# Fitting a helical minibinder to nucleoside 2-deoxyribosyltransferase

A loop tryptophan is the landmark of this site on bacterial nucleoside 2-deoxyribosyltransferase, a surface that combines glycine-containing loops with hydrophobic helical faces. The binder is an 86-residue helical miniprotein. Every structure and effect described here comes from computation, and none has been confirmed by experiment.

Target sequence: MLTIGLFGTCGGSKWRVPFIESFEKMGISFFNPQVEEWDPSCAEIEARHLAEDKVILFPITGETYATGSLSEVGFSILGAIRLDDRRDFVVMIEKDLDPVLDDETARKESLRARALVSEHLRKLRLNNLYVVDNLEDMQELAIKLYRAAEIVAPLEKFNPHRKSR

Starting binder: SESKELIKKREDLVERLEKIVEKGVSEEEYEEFIDDLAELAKKDADIRMFFIALLAFLIKSDELSEEAKKLAKDILKVMAERIKEQ

Structure prediction before any mutation:
């Protein structure tokens, strides 16, 4: 589905706002899973977009600890990326935490996990995985990947192995 | 700290999910898993999104049986409903 999925950090983060403003101006299709009143139907819609969106963004901002699970989640998600090489995945892991997160132990654990996962991702040789250092670079890359997918989308009908998605 | 407990609970749920999908479990174990999953997913939106993403990838996996993929889809629906009920 020719759409940019805006996944990644939730928890009150506003990282999506400048992305959405830009995409609306440019006529870029996007999916925002963050809603004010989450209900059970949202889960199926979110799962569909995760499975079908052509470009998927995973910024892990410094607005949350996101500790421990980064390494385990990264391996699980990367397994799925290897199975679906027709979609592009962009990951950004901020290396600093917001000062408001002041639990010293949780900060240390988060910063260590972030460094380890980021190092691991950068060593992988996957054609459809992109690792960026900041949200500005993520936005620029997402736009370029979307425009490339626009060019390819009408050509998919000539692919004899195309699966229904 | 509460962060350490959340991480430990999440890791436990991932292991239990893998067991359910690969081998199956008793109805009692399944219901306990759903309750624990829904409780954690309700408390933390990042954990909720993580499990939605994991289940979405399992549903589309070429390496899982059709029965396992259907179970992953059912778990996604039941988790979402159980979150609302709590």
């Amino acid at each position: 589905m020719l759409t940019i999925g805006l996944f990644g950090t939730c928890g009150g983060s506003k990282w999506r706002v400048p992305f959405i403003e830009s995409f609306e101006k440019m006529g870029i299709s996007f999916f925002n899973p963050q809603v004010e009143e989450w209900d059970p139907s949202c889960a199926e819609i979110e799962a569909r977009h995760l499975a079908e969106d052509k470009v998927i963004l995973f910024p892990i901002t410094g607005e949350t600890y996101a500790t421990g699970s980064l390494s385990e989640v990264g391996f699980s998600i990367l397994g799925a990326i290897r199975l679906d090489d027709r979609r592009d995945f962009v990951v950004m892991i901020e290396k600093d935490l917001d000062p408001v997160l002041d639990d010293e132990t949780a900060r240390k654990e988060s910063l260590r996990a972030r460094a380890l996962v980021s190092e691991h991702l950068r060593k992988l040789r996957l054609n459809n995985l992109y690792v960026v250092d900041n949200l500005e670079d993520m936005q620029e890359l997402a736009i370029k990947l979307y425009r490339a997918a626009e060019i390819v989308a009408p050509l998919e009908k000539f692919n004899p192995h195309r699966k229904s998605r | 700290s509460e962060s350490k407990e959340l991480i430990k609970k999440r890791e436990d749920l991932v292991e239990r999910l893998e067991k359910i999908v690969e081998k199956g479990v008793s109805e009692e174990e399944y219901e306990e898993f759903i309750d624990d999953l829904a409780e954690l997913a309700k408390k933390d939106a990042d954990i909720r999104m993580f499990f939605i993403a994991l289940l979405a990838f399992l549903i589309k996996s070429d390496e899982l049986s059709e029965e396992a993929k259907k179970l992953a889809k059912d778990i996604l629906k039941v988790m979402a409903e159980r979150i609302k009920e709590q």

At the start, binder Arg48 and Ile83 lie against that tryptophan, target Trp38. Binder helix 3 supplies most of the hydrophobic contact, helix 4 covers target Pro40, and helix 1 runs past target Thr67 to Glu72. Each design is built on and compared with the baseline, the best binder up to that point. All substitutions are in the binder.

## 1. p.Arg10Ser

With p.Arg10Ser in helix 1, the modelled interface improves greatly. The arginine hydrogen-bonds to the backbone of target Thr67 and leans on Ser69, whereas the serine has no consistent partner. Binder Phe50 also loses target Val73. Lost contacts do not explain a gain, though removing a long side chain may let the helix settle more comfortably. This design becomes the baseline.

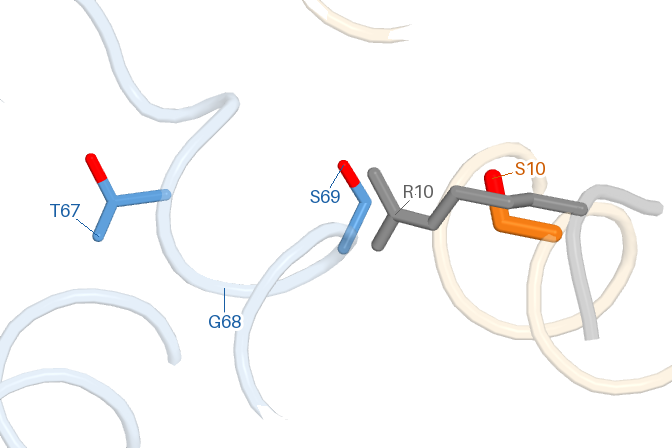
The p.Arg10Ser substitution, with the old side chain in gray, the new one in orange, and target Thr67, Gly68 and Ser69 in blue. Dashes in these pictures mark polar contacts in a single prediction; the text follows the consensus of the predictions, so the two can differ.

## 2. p.Ile7Arg and p.Asp46Ala

Combining p.Ile7Arg in helix 1 with p.Asp46Ala in helix 3 is strongly disfavored by the calculation. In the baseline, binder Ile7 touches target Gly68, and binder Asp46 hydrogen-bonds to the backbone of target Cys10. The variant cannot be placed reliably, so its contacts are unknown. Alanine cannot make that side-chain bond, a plausible cause, but the pair does not isolate it. The baseline stands.

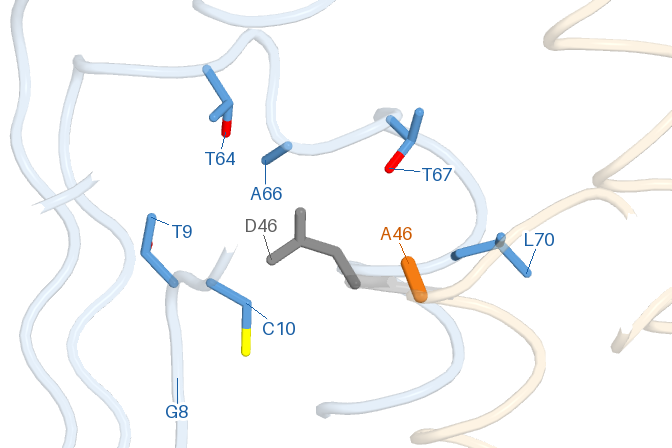
The p.Asp46Ala substitution near target Gly8, Thr9, Cys10 and Thr64.

## 3. p.Ile7Arg and p.Ile83Asn

Pairing p.Ile7Arg with p.Ile83Asn in helix 4 has a large negative predicted effect. Binder residue 7 moves from target Gly68 to Thr67, and the polar Asn83 only grazes target Trp38, where isoleucine packs against the ring. Binder Ser3 and Asp46 gain hydrogen bonds, while Lys4 loses target Glu109. Uncovering the tryptophan may be the cost, although either substitution could contribute. The pair is dropped.

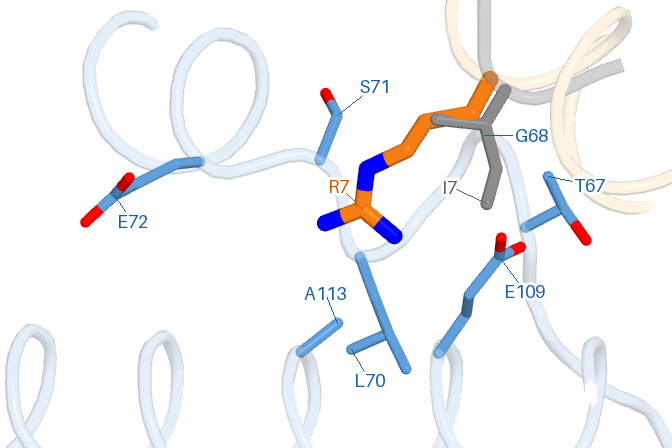
The p.Ile7Arg substitution among target Thr67, Gly68, Ser71 and Glu109.

## 4. p.Ala80Arg

The design carrying p.Ala80Arg in helix 4 underperforms in silico. Alanine touches both target Trp38 and Pro40. Arginine keeps the proline and forms a salt bridge with target Glu44, but gives up the tryptophan. Even with extra packing along binder helix 3, the ion pair seems a poor exchange for a snug methyl group, and alanine stays.

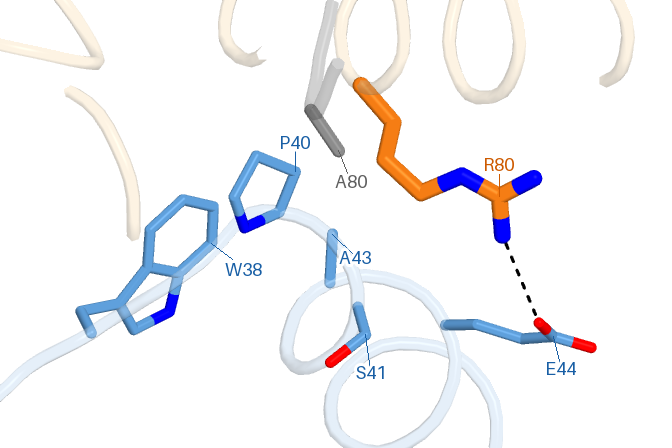
The p.Ala80Arg substitution beside target Trp38, Pro40 and Glu44.

## 5. p.Ile7Arg

On its own, p.Ile7Arg outperforms the baseline in silico and is carried forward. The side chain trades target Gly68 for Ser71, and a longer, unbranched residue may suit this polar stretch better than isoleucine. The result also points to p.Asp46Ala and p.Ile83Asn as the likely liabilities in designs 2 and 3.

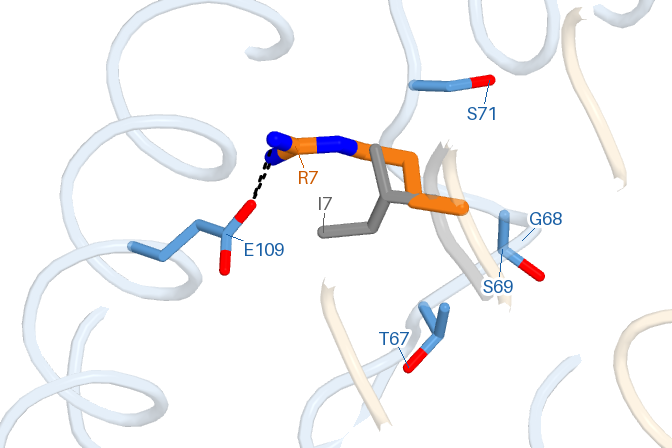
The p.Ile7Arg substitution with target Thr67, Gly68, Ser69 and Ser71.

## 6. p.Phe57Leu

After p.Phe57Leu in helix 3, the modelled interface deteriorates. Phenylalanine spans target Ala80 and Ile81, while leucine reaches only Ile81. The smaller side chain probably covers this hydrophobic patch less well, and a new hydrogen bond from binder Ser1 to target Glu109 does not compensate. Phenylalanine is retained.

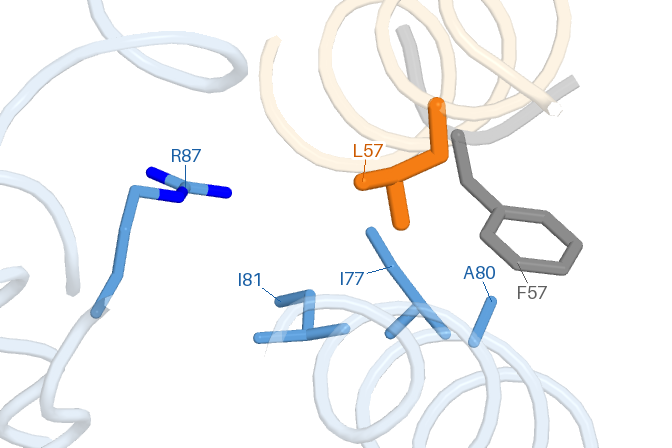
The p.Phe57Leu substitution facing target Ile77, Ala80, Ile81 and Arg87.

## 7. p.Ile83Phe

The predicted effect of p.Ile83Phe is strongly negative. Both side chains rest against target Trp38, so the contacts leave the result unexplained. Two aromatic rings need suitable geometry to pack well, and helix 4 may not provide it. With asparagine also suspect here, shape seems to matter along with hydrophobicity. Isoleucine stays.

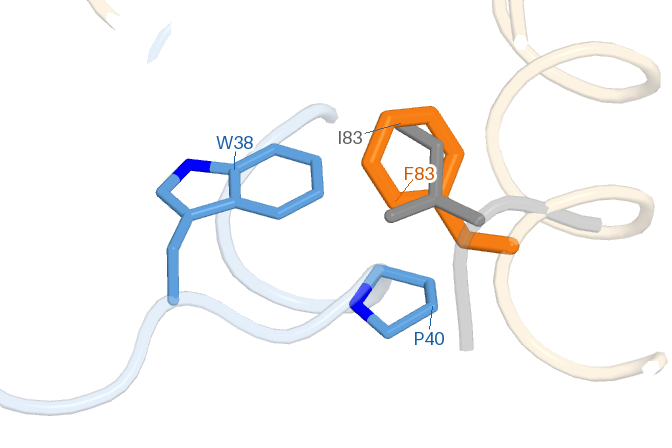
The p.Ile83Phe substitution next to target Trp38 and Pro40.

## 8. p.Ala45Thr

In helix 3, p.Ala45Thr is heavily disfavored by the calculation. Alanine just brushes target Cys10, whereas threonine presses against it. The binder shifts, and its Met49 picks up target Glu46. The branched side chain probably needs more room than the loop allows, so the added contact may really be crowding. The baseline is unchanged.

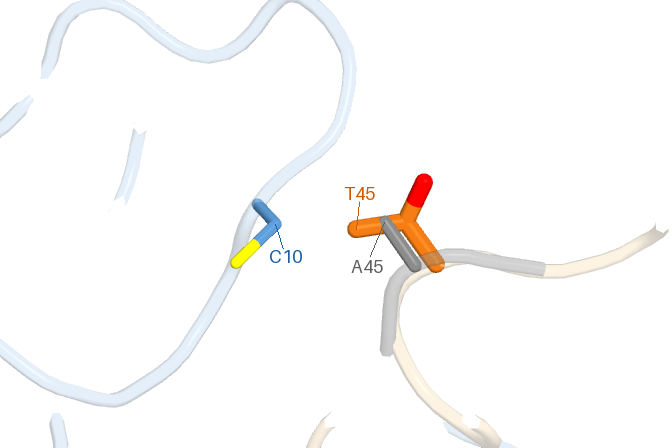
The p.Ala45Thr substitution beside target Cys10.

## 9. p.Arg7Met and p.Ile47Val

Together, p.Arg7Met in helix 1 and p.Ile47Val in helix 3 have a positive predicted effect. Methionine lies against target Thr67 instead of Ser71, and valine packs against target Gly68, which isoleucine hardly reaches. Binder Ser1 and Ser3 gain hydrogen bonds to target Glu109, and the Ser3 backbone bonds to target Thr67, although binder Asp46 loses its packing against target Cys10. The start of helix 1 appears better seated, but neither substitution can take sole credit. Both enter the baseline.

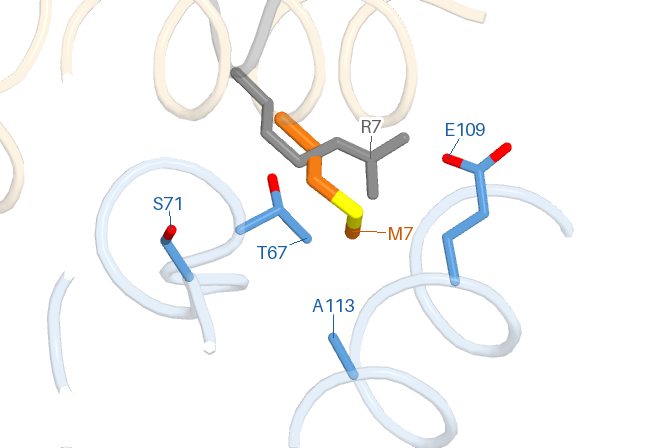
The p.Arg7Met substitution among target Thr67, Ser71, Glu109 and Ala113.

## 10. p.Leu54Ile and p.Phe57Leu

Introducing p.Leu54Ile and p.Phe57Leu in helix 3 leaves the modelled interface about level with the baseline. Binder Leu54 packs against target Gly74 and Ile77, while isoleucine merely skims Ile77. Binder residue 57 keeps target Phe89 but exchanges Leu50, Leu78 and Ile81 for target Leu83. Binder Lys60 also approaches the like-charged target Arg165. The patch can apparently repack, so the cost of leucine at position 57 seems to depend on context. Neither substitution is kept.

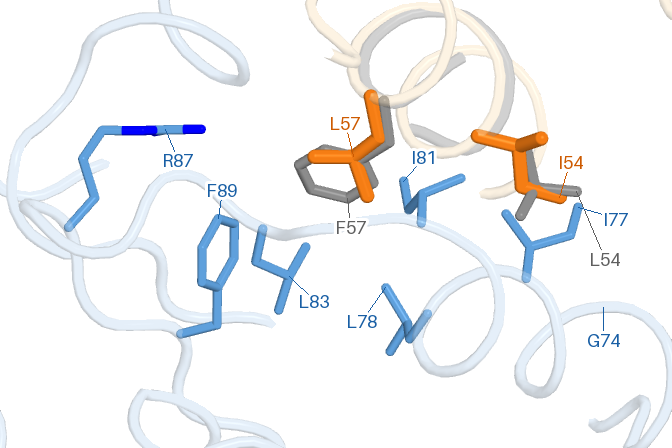
The p.Leu54Ile and p.Phe57Leu substitutions opposite target Gly74, Ile77, Ile81, Leu83 and Phe89.

## 11. p.Ala45Ser and p.Ala80Val

The combination of p.Ala45Ser and p.Ala80Val underperforms in silico. Serine turns a glancing contact into a hydrogen bond with the backbone of target Gly11, and valine touches target Pro40 as alanine does. Binder Asp46 gains target Ala66 but loses its bond to Cys10, binder Met49 also leaves that cysteine, and binder Ser3 loses its bond to target Glu109. One new bond may be disturbing several established contacts, though valine's share is unresolved. Both alanines remain.

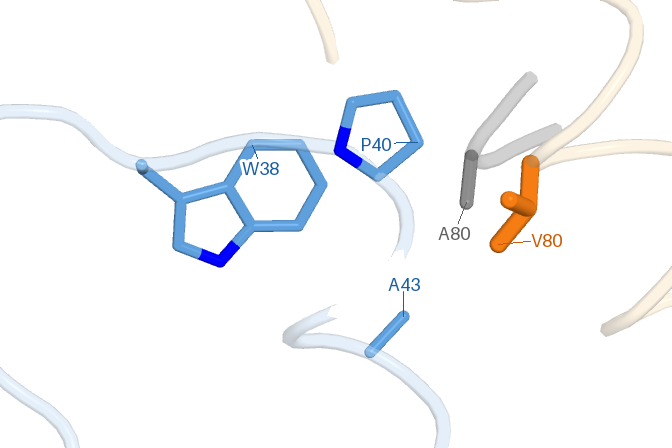
The p.Ala80Val substitution near target Trp38, Pro40 and Ala43.

## 12. p.Ser3Tyr and p.Phe57Leu

With p.Ser3Tyr in helix 1 and p.Phe57Leu in helix 3, the modelled interface deteriorates sharply. Tyrosine spreads over target Tyr65, Thr67, Ala106, Glu109 and Ser110 but lacks serine's hydrogen bonds to Thr67 and Glu109. Helix 1 contacts rearrange, and binder Ser10 loses the bond it makes in the baseline to the target Gly68 backbone. Leucine, meanwhile, replaces phenylalanine's broad packing with target Ile77 alone. Either change could be responsible, and both are discarded.

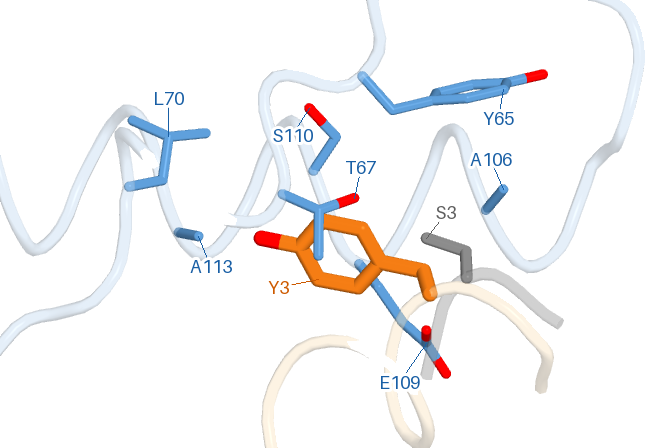
The p.Ser3Tyr substitution surrounded by target Tyr65, Thr67, Ala106 and Glu109.

## 13. p.Phe50Gly

The helix 3 substitution p.Phe50Gly is disfavored by the calculation. The ring lies across target Ser69, Ser71, Gly74 and Phe75, whereas glycine has only a faint contact with Glu72. Binder Ser1 and Ser3 lose hydrogen bonds too. Glycine probably leaves a gap and may loosen the helix, so the baseline keeps its phenylalanine.

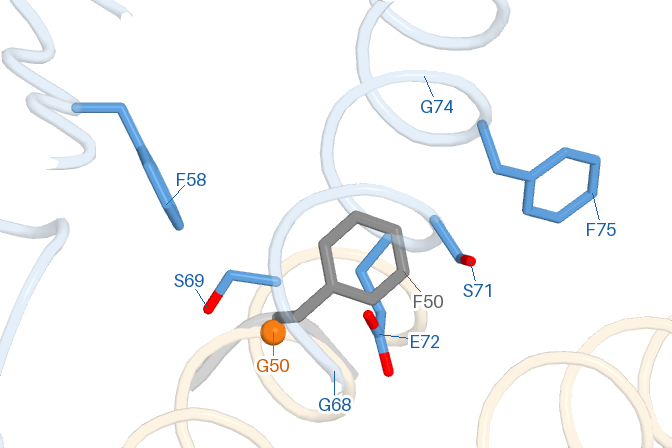
The p.Phe50Gly substitution with target Ser69, Ser71, Glu72, Gly74 and Phe75.

## 14. p.Ala45Met

For p.Ala45Met, the predicted effect is large and negative. Methionine packs against target Cys10, where alanine scarcely meets the loop. Binder Ser3 and Ser10 lose hydrogen bonds, and binder Glu11 comes close to the similarly charged target Glu72. As with threonine, bulk here seems to unsettle the wider interface. Alanine is retained.

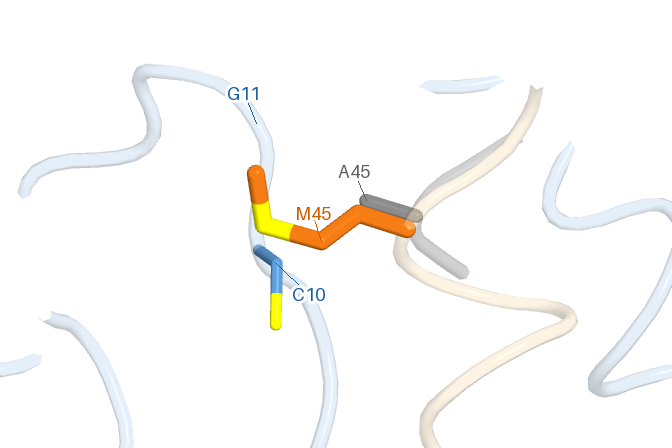
The p.Ala45Met substitution beside target Cys10 and Gly11.

## 15. p.Asp46Leu

The p.Asp46Leu design underperforms in silico by a wide margin. Aspartate hydrogen-bonds to the target Cys10 backbone and to Thr64, and its own backbone bonds to target Ser69. Leucine instead packs against target Gly8, Phe58, Ile60 and Ser69. The binder moves, and its Ser3 loses its hold on target Thr67 and Ala106. Hydrophobic contact apparently cannot replace directional bonds that fix the binder's position, and aspartate stays.

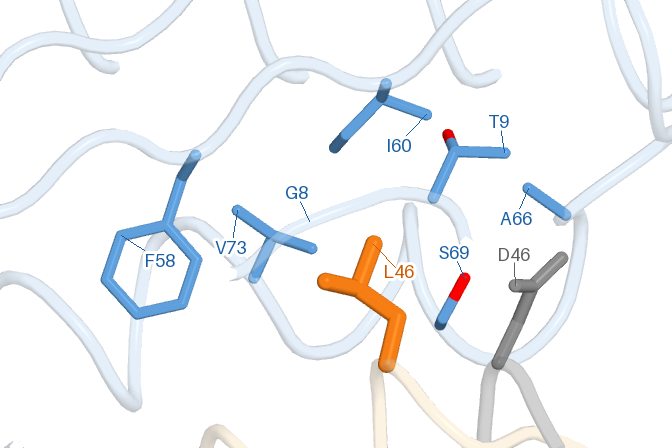
The p.Asp46Leu substitution among target Gly8, Phe58, Ile60 and Ser69.

## 16. p.Ser3Thr

The predicted effect of p.Ser3Thr is essentially neutral. Threonine keeps the hydrogen bond to target Glu109, the backbone bond to Thr67 and the contact with Ala106. It trades serine's other bond to Thr67 for packing there and against target Tyr65, while binder Phe57 loses target Ile81. Either small hydroxyl residue seems to serve, and the baseline keeps serine.

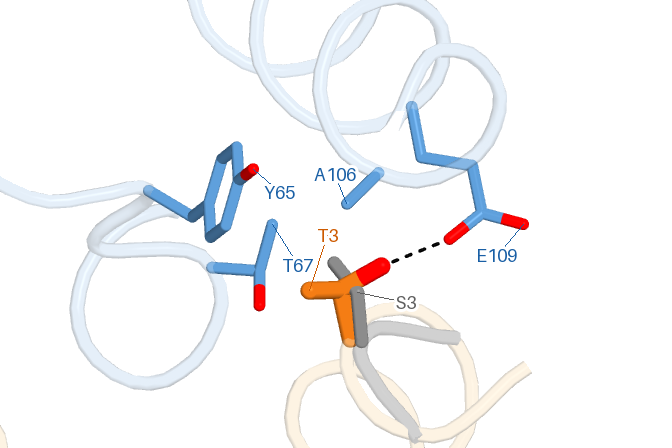
The p.Ser3Thr substitution near target Tyr65, Thr67, Ala106 and Glu109.

## What this target wants from a binder

Design 9 is the best overall. It carries p.Ile7Met, p.Arg10Ser and p.Ile47Val relative to the start, which it far outperforms in silico, and its interface is predicted with confidence.

Final binder: SESKELMKKSEDLVERLEKIVEKGVSEEEYEEFIDDLAELAKKDADVRMFFIALLAFLIKSDELSEEAKKLAKDILKVMAERIKEQ

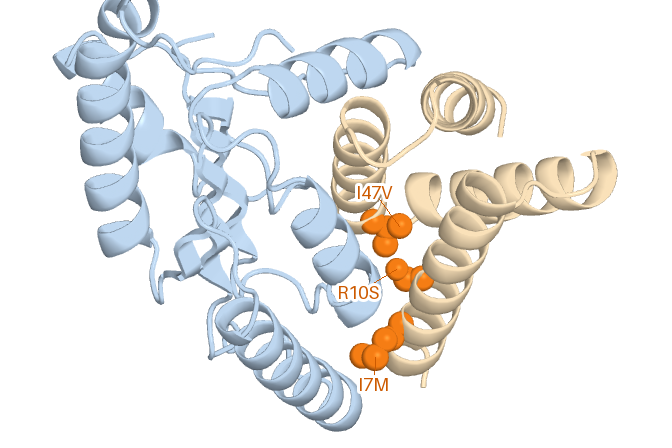
The final complex, with the target in pale blue, the binder in pale orange, and side chains that differ from the start as orange spheres.

The predictions favor a polar anchor within a hydrophobic helix 3. Binder Asp46 ties together target Cys10, Thr64 and Ser69, while binder Met49, Phe50, Ile52, Leu54 and Phe57 provide the packing. Phenylalanine is favored over glycine at position 50 and is the safer choice at 57, where leucine is tolerated in only one combination. Around target Trp38 and Pro40, the calculation prefers binder Ile83 and a small Ala80.

On binder helix 1, it favors serine over arginine at position 10, and serine or threonine at position 3 to bond with target Thr67 and Glu109. A long, flexible side chain appears to suit binder position 7, although methionine is tested only alongside Val47.

In the binder, the predictions argue against enlarging Ala45 or Ala80, making position 46 nonpolar, and putting an aromatic or, probably, a polar residue at 83. They favor preserving the hydrogen bonds around binder Ser3 and Asp46 over adding local contact at their expense.